The target is an S-protein homolog from Rhododendron, possibly a single domain of it.

Target sequence: MSYHTNHVLLLALTLMAMHQSPVAKSVTLAIGSVFIFNQVPGPLNIHCQSDHKDFGPRTLPPFDVLEWNVSIVIGKTEVYSCDMSSGNLHGRFDLFDSRTDWNTERCGIKNFDCSWKVAEDGVFLFSAKKGDYVVQYPWSK

Starting nanobody, numbered sequentially along the chain: QVQLVESGGGLVQAGGSLRLSCAASGFEKDFIVAAWYRQAPGKEREWVAAIDIKDGSTKYADSVKGRFTISRDNAKNTVYLQMNSLKPEDTAVYYCYVLFAGLYWGQGTQVTVSA

The predicted pose of the binder on its target:
Amino acid sequence: MSYHTNHVLLLALTLMAMHQSPVAKSVTLAIGSVFIFNQVPGPLNIHCQSDHKDFGPRTLPPFDVLEWNVSIVIGKTEVYSCDMSSGNLHGRFDLFDSRTDWNTERCGIKNFDCSWKVAEDGVFLFSAKKGDYVVQYPWSK
Amino acid sequence: QVQLVESGGGLVQAGGSLRLSCAASGFEKDFIVAAWYRQAPGKEREWVAAIDIKDGSTKYADSVKGRFTISRDNAKNTVYLQMNSLKPEDTAVYYCYVLFAGLYWGQGTQVTVSA
Repeated sequence: MSYHTNHVLLLALTLMAMHQSPVAKSVTLAIGSVFIFNQVPGPLNIHCQSDHKDFGPRTLPPFDVLEWNVSIVIGKTEVYSCDMSSGNLHGRFDLFDSRTDWNTERCGIKNFDCSWKVAEDGVFLFSAKKGDYVVQYPWSK
Repeated sequence: QVQLVESGGGLVQAGGSLRLSCAASGFEKDFIVAAWYRQAPGKEREWVAAIDIKDGSTKYADSVKGRFTISRDNAKNTVYLQMNSLKPEDTAVYYCYVLFAGLYWGQGTQVTVSA
């Protein structure tokens, strides 16, 4: 909590600073983060993007993280999809969908923080309801 | 309130040993994975070791295999990194890091290995 809370608070303050300029009539409902933790015992090649943002290809070492901020804006849809591979494992997965993931039931971390764990047996999302990671996607064949 | 507190860092001569500790508090359930990272000035953060709490399996970066051992005290939510045969290139700030509902890490502990 202390370091994670400080990290989340810092990200929220940074996002607020970016929105201090005159903002159009859009209304932000929530600000949160997507976390992707690599638990594959090898490097994870990952490329996440939406219609509006492309983070570019990246390689995560074992037990490393990729993280970015998301905003839920009234009337706007944002879906982040990630291509992933490690050895023979591969797939393309939707890891954030503003239509469904701003609800705490799927992303059960405060402020819509979606915590993903990528492992040899699948792609898991933290469920606050269960207090554990639950598989959401199998790897592709 | 979740807290991670690292300790055990310090100055040591090459060939020496240190044991780092990471005391975790504020968790209602066990964490899923614990790990150690390190970062030297001007360099990218480097993963060092990890332990999966559920099955006890351990993994190590190639640069530390055979020299470092990660372990956990089942009674105390404390994770250790035993560092033997230390080298000057092991000089860094070492961070404890856990996965539970999200990612948590501490403030770090300095390890300095003199030639």

All the structures and binding effects here are predictions from computer-generated interfaces, and none has been measured.

Q: The nanobody's Ala101, in CDR3, rests against the target's Phe126. Is Ala101Val predicted to be neutral for binding?

A: No, it is predicted to be detrimental, so the starting design remains the parent, the best design so far. The variant has no reliable binding pose. Valine branches right beside the backbone, which may be awkward at this point in the loop.

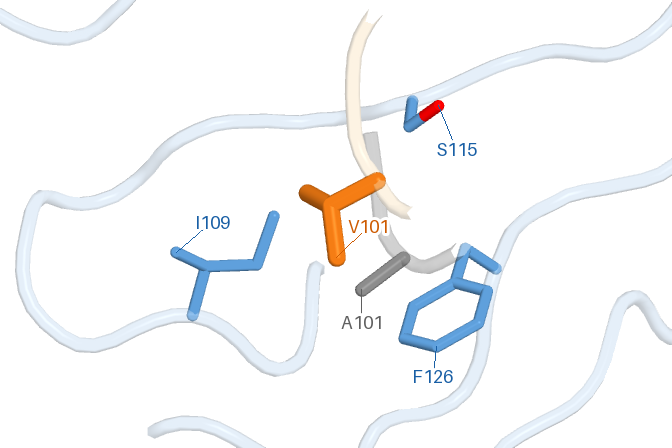
Ala101Val near the target's Ile109, Ser115 and Phe126, with the old side chain in gray, the new one in orange and target residues in blue. Only one of the repeated predictions is pictured each time, with dashes for its possible hydrogen bonds; some don't hold up in repeat predictions, and the text doesn't count them.

Q: The binder's Tyr104, in CDR3, makes no consistent contact with the target. Is the Tyr104Arg variant predicted to bind more strongly?

A: No, it is modelled as binding more weakly and is dropped. Its placement is uncertain, and no lost tyrosine contact explains the result. The ring may instead support the binder's own loop.

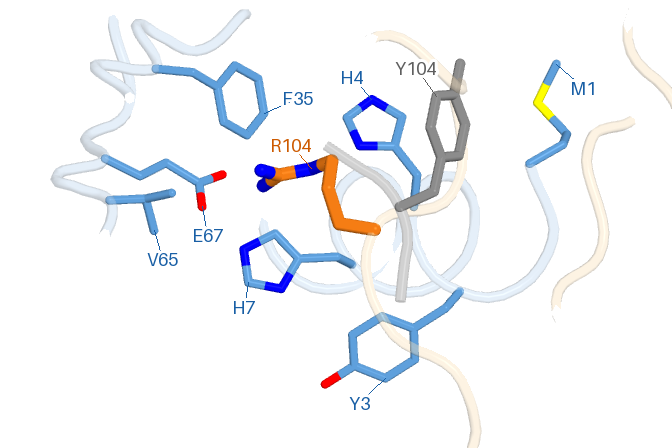
Tyr104Arg, overlaid on the parent's pose, with target residues including Tyr3, Phe35, Val65 and Glu67.

Q: Tyr97, at the base of the binder's CDR3, lies against the target's Phe37. Might the Tyr97Trp variant be expected to bind more poorly?

A: Yes, poorer binding is expected, and the parent stays. No dependable pose emerges. Tryptophan is still aromatic, but its double ring may need more room than this spot offers.

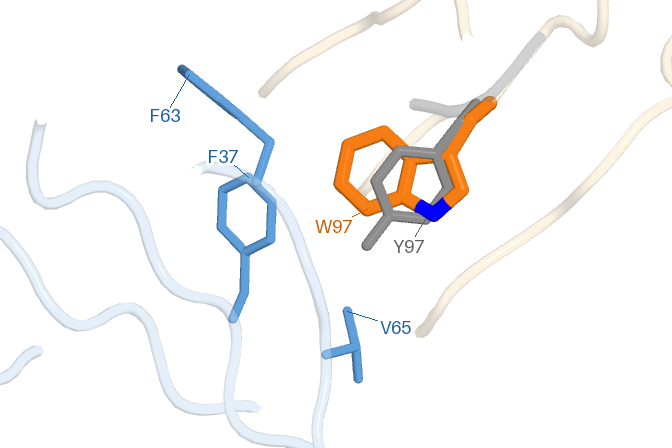
Tyr97Trp with the target's Phe37, Phe63 and Val65.

Q: The binder's Lys54, in CDR2, forms a salt bridge with the target's Asp132. Should I expect Lys54Asn to leave binding intact, or change it?

A: Expect a change for the worse, so the lysine is kept. The variant cannot be placed with confidence. Asparagine is shorter and uncharged, and losing the attraction to that aspartate is the likely cost.

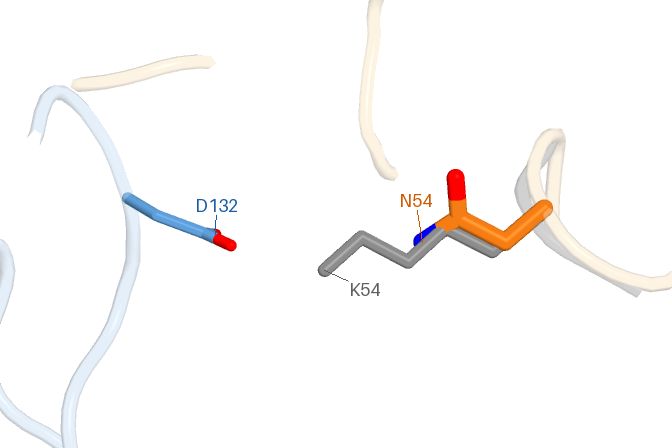
Lys54Asn, overlaid on the parent's pose, with the target's Asp132.

Q: Back at the binder's Ala101, which touches the target's Phe126, is Ala101Ile a neutral change in the model?

A: No, it is predicted to hurt and is set aside. Again there is no trustworthy pose. Isoleucine shares valine's branch next to the backbone, which strengthens the suspicion that this shape fits badly here.

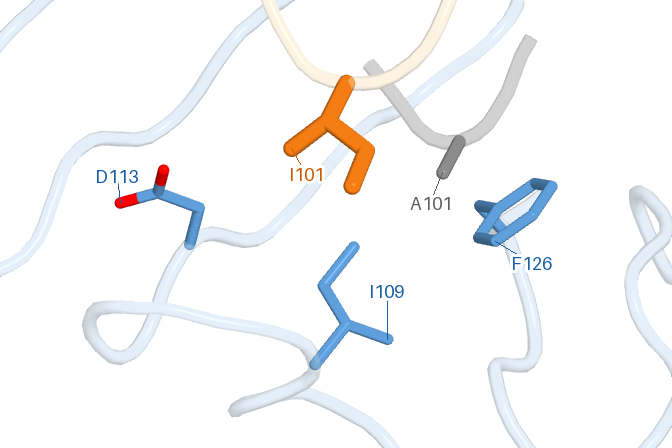
Ala101Ile with the target's Ile109, Asp113 and Phe126.

Q: Gly102, in the binder's CDR3, only grazes the target's Ser115 and Tyr133. Is the Gly102Arg variant predicted to bind more strongly?

A: Yes, stronger binding is predicted, and it becomes the parent. The arginine lies against the target's Phe35, while the binder's Tyr97 loses its packing on Phe37. Arginine's long stem and flat tip both suit an aromatic ring, so the gain probably comes from covering surface that glycine cannot reach.

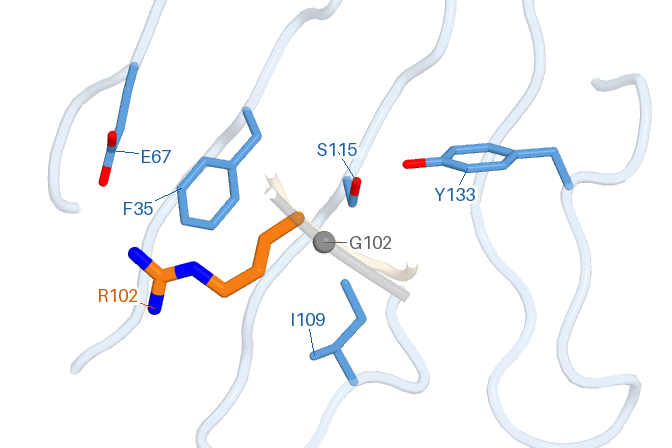
Gly102Arg with the target's Phe35, Glu67, Ile109, Ser115 and Tyr133.

Q: In this parent, the binder's Tyr97 hydrogen-bonds to the backbone of the target's Phe63. Might the Tyr97Arg variant be expected to bind more poorly?

A: Yes, it should bind more poorly, and it is not kept. The arginine loses that bond and only brushes the target's Asp64 and Val65. A long, charged side chain may be hard to house here without a firm partner.

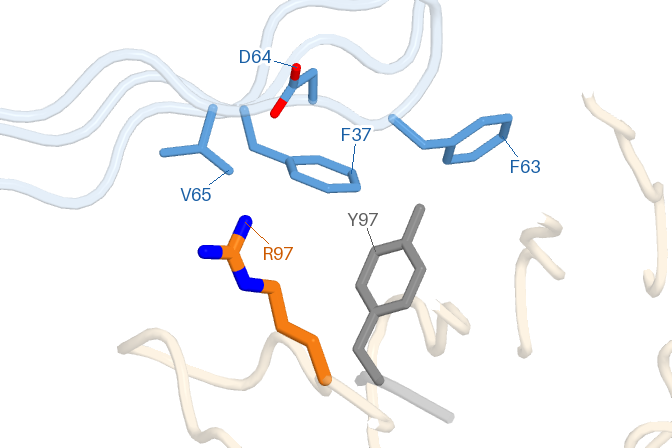
Tyr97Arg with the target's Phe37, Phe63, Asp64 and Val65.

Q: The binder's Phe100, in CDR3, packs against the target's Phe126. Should I expect Phe100Gly to leave binding intact, or change it?

A: The prediction is a change for the worse, so Phe100 stays. The glycine backbone hydrogen-bonds to the target's Tyr133, but the ring contact is gone. Elsewhere, the binder's Asp52, Lys59 and Ala101 lose contacts with the target's Gln39, Pro41 and Ser115, respectively. Removing the ring and loosening the loop may unsettle the wider interface.

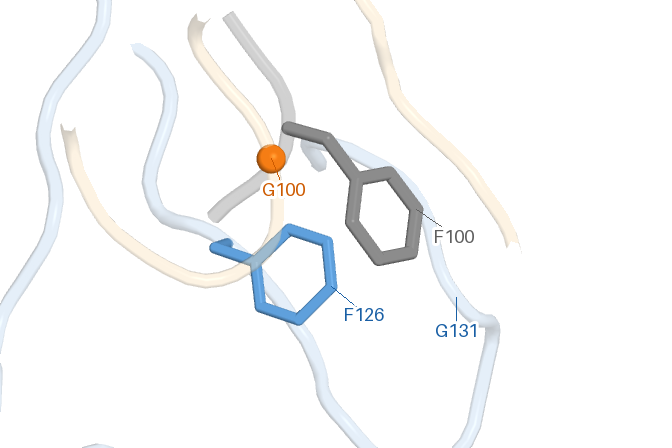
Phe100Gly with the target's Phe126 and Gly131.

Q: Asp52, in the binder's CDR2, hydrogen-bonds to the target's Gln39. Is Asp52Tyr predicted to be neutral?

A: No, it is predicted to be highly detrimental and is discarded. The model finds no convincing pose. A bulky ring probably cannot reproduce the short polar link to the glutamine, and it may crowd its neighbours too.

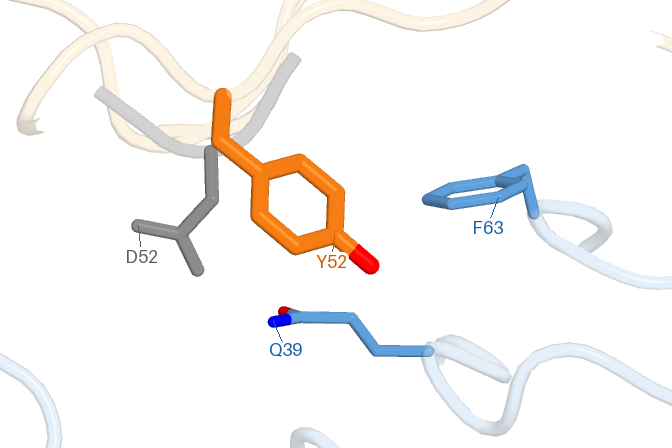
Asp52Tyr with the target's Gln39 and Phe63.

Q: The binder's Leu99, in CDR3, nestles against the target's Phe37, Lys117 and Tyr133. Is the Leu99Ile variant predicted to bind more strongly?

A: No, it is computed to bind far more weakly, and leucine stays. The pose becomes unreliable. The two residues match in size and are both hydrophobic, so the likely problem is shape: isoleucine branches one carbon closer to the backbone.

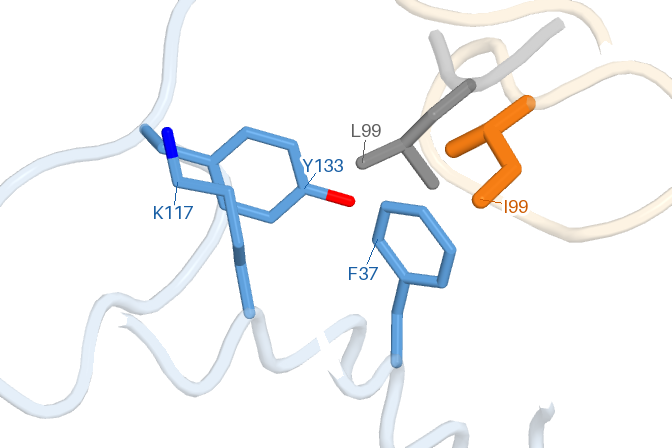
Leu99Ile with the target's Phe37, Lys117 and Tyr133.

Q: Leu103, in the binder's CDR3, sits against the target's Phe37 and Val65. Might the Leu103Pro variant be expected to bind more poorly?

A: No, predicted binding is about the same, and without a gain the parent stands. Proline packs against the target's Phe35 instead, and the binder's Ala101 loses its backbone hydrogen bond to the target's Ser115. The new nonpolar contact may roughly offset the losses.

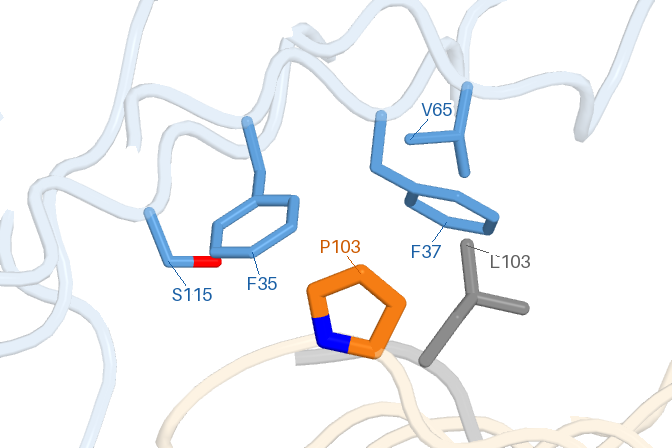
Leu103Pro with the target's Phe35, Phe37, Val65 and Ser115.

Q: The binder's Ile32, in CDR1, leans on the target's Tyr133. Should I expect Ile32Trp to leave binding intact, or change it?

A: Expect weaker binding, so isoleucine is retained. Tryptophan touches the target's Phe126, Gly131, Asp132 and Tyr133 and hydrogen-bonds to Asp132, and the binder's Val33 gains contact with the target's Phe63. However, the binder's Phe100 comes away from Phe126. The new ring may be displacing a more valuable contact than any it adds.

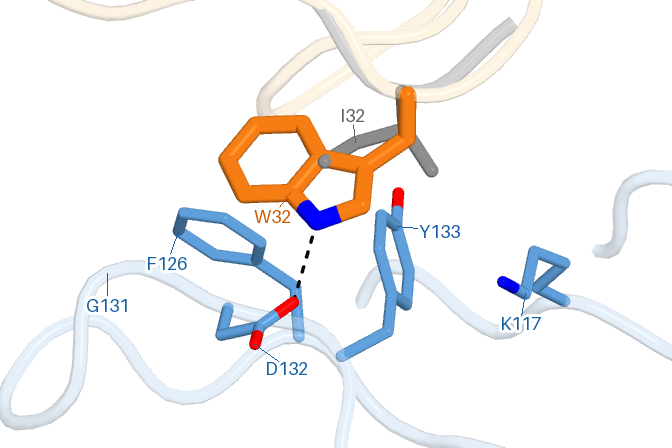
Ile32Trp with the target's Lys117, Phe126, Gly131, Asp132 and Tyr133.

Q: Returning to the binder's Leu99, set against the target's Phe37, Lys117 and Tyr133, is Leu99Thr neutral in the model?

A: No, a large loss of binding is predicted, and the parent is unchanged. No credible pose is found. Threonine branches early, as isoleucine does, and is also smaller and more polar. Together, the two results suggest that this patch needs leucine's particular reach and shape.

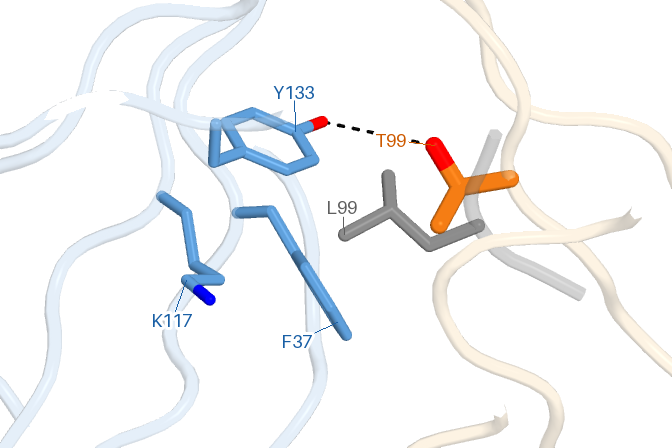
Leu99Thr with the target's Phe37, Lys117 and Tyr133.

Q: The binder's Ala101 currently touches the target's Phe126 and hydrogen-bonds through its backbone to the target's Ser115. Is the Ala101Glu variant predicted to bind more strongly?

A: Yes, it is modelled as binding more strongly and becomes the parent, with Arg102 carried along. Glutamate keeps both contacts and adds none, so the contacts do not explain the gain. Unlike valine and isoleucine, it has no branch beside the backbone, which may be why it fits, although those substitutions were tried before Arg102 was present.

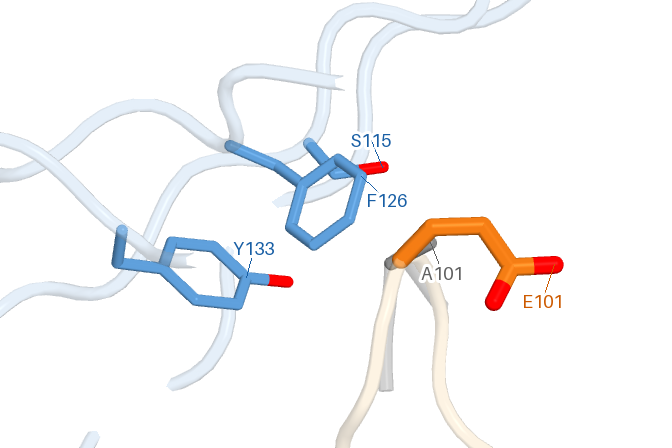
Ala101Glu with the target's Ser115, Phe126 and Tyr133.

Q: The binder's Phe100 now packs on the target's Phe126 and makes a backbone hydrogen bond to the target's Tyr133. Might the Phe100Gln variant be expected to bind more poorly?

A: Yes, poorer binding is expected, and the substitution is dropped. The backbone bond survives, but the packing does not. The binder's Arg102 gains a salt bridge to the target's Asp113, while the binder's Lys29 loses a hydrogen bond to the backbone of the target's Lys130. As with glycine, the missing ring is the likeliest cause.

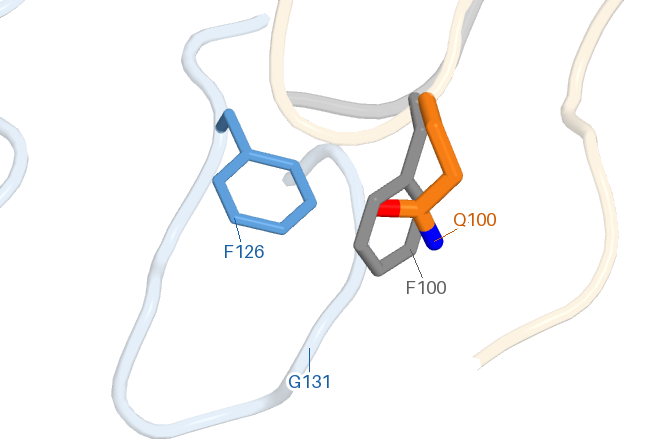
Phe100Gln with the target's Phe126 and Gly131.

Q: The binder's Tyr97 now packs against the target's Phe63 and hydrogen-bonds to its backbone. Should I expect Tyr97Thr to leave binding intact, or change it?

A: Expect a change for the better, and this variant becomes the parent. Threonine makes no lasting contact with the target, but the binder's Lys29, in CDR1, gains a hydrogen bond to the backbone of the target's Lys129. Since bulky tryptophan and long arginine both fared worse in earlier parents, a small residue may let the binder settle more comfortably.

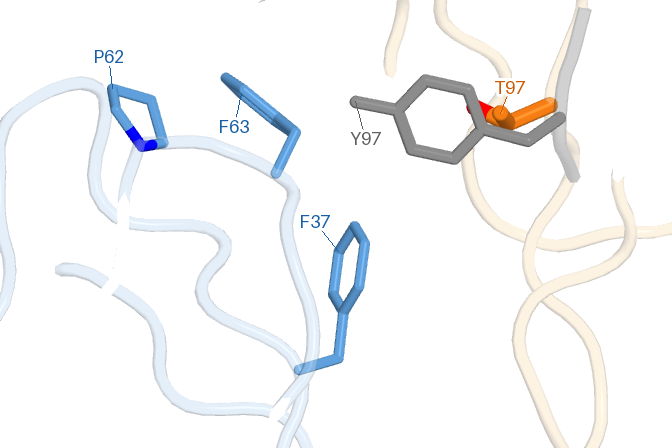
Tyr97Thr with the target's Phe37, Pro62 and Phe63.

The best design overall combines Tyr97Thr, Ala101Glu and Gly102Arg. It has a confidently modelled interface and is predicted to bind far better than the starting nanobody.

Final sequence: QVQLVESGGGLVQAGGSLRLSCAASGFEKDFIVAAWYRQAPGKEREWVAAIDIKDGSTKYADSVKGRFTISRDNAKNTVYLQMNSLKPEDTAVYYCTVLFERLYWGQGTQVTVSA

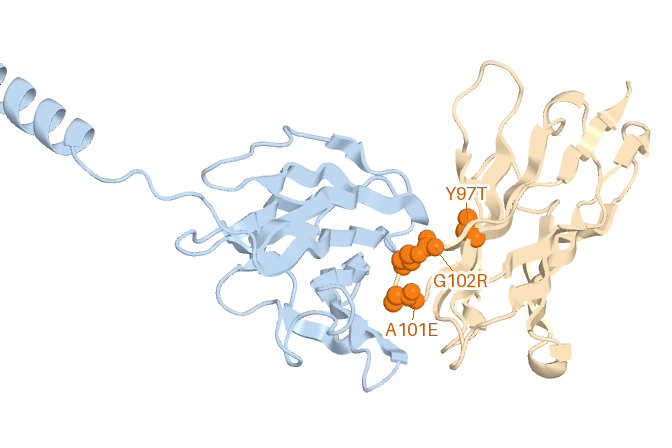
The final complex, with the target in pale blue, the binder in pale orange and side chains that differ from the start as orange spheres.

The predictions favor a binder that covers this target's aromatic residues with well-fitted side chains. In CDR3, that means Leu99 against the target's Phe37, Lys117 and Tyr133, Phe100 against its Phe126, and Arg102 against its Phe35. Position 101 does best with glutamate, position 97 with a small threonine, and position 103 accepts leucine or proline.

Around that core, the predictions favor a short polar Asp52 for the target's Gln39, a positive Lys54 for its Asp132, and a modestly sized Ile32 beside its Tyr133. The binder's framework residues Tyr37, Arg45 and Trp47 also engage the target's Pro62 to Asp64 stretch, although no round tests them.

The models argue against branching next to the backbone at binder positions 99 and 101, bulky replacements at 32, 52 and 97, removing the ring at 100, and swapping Tyr104 for arginine. On this target, fit appears to matter more than how much surface a side chain touches.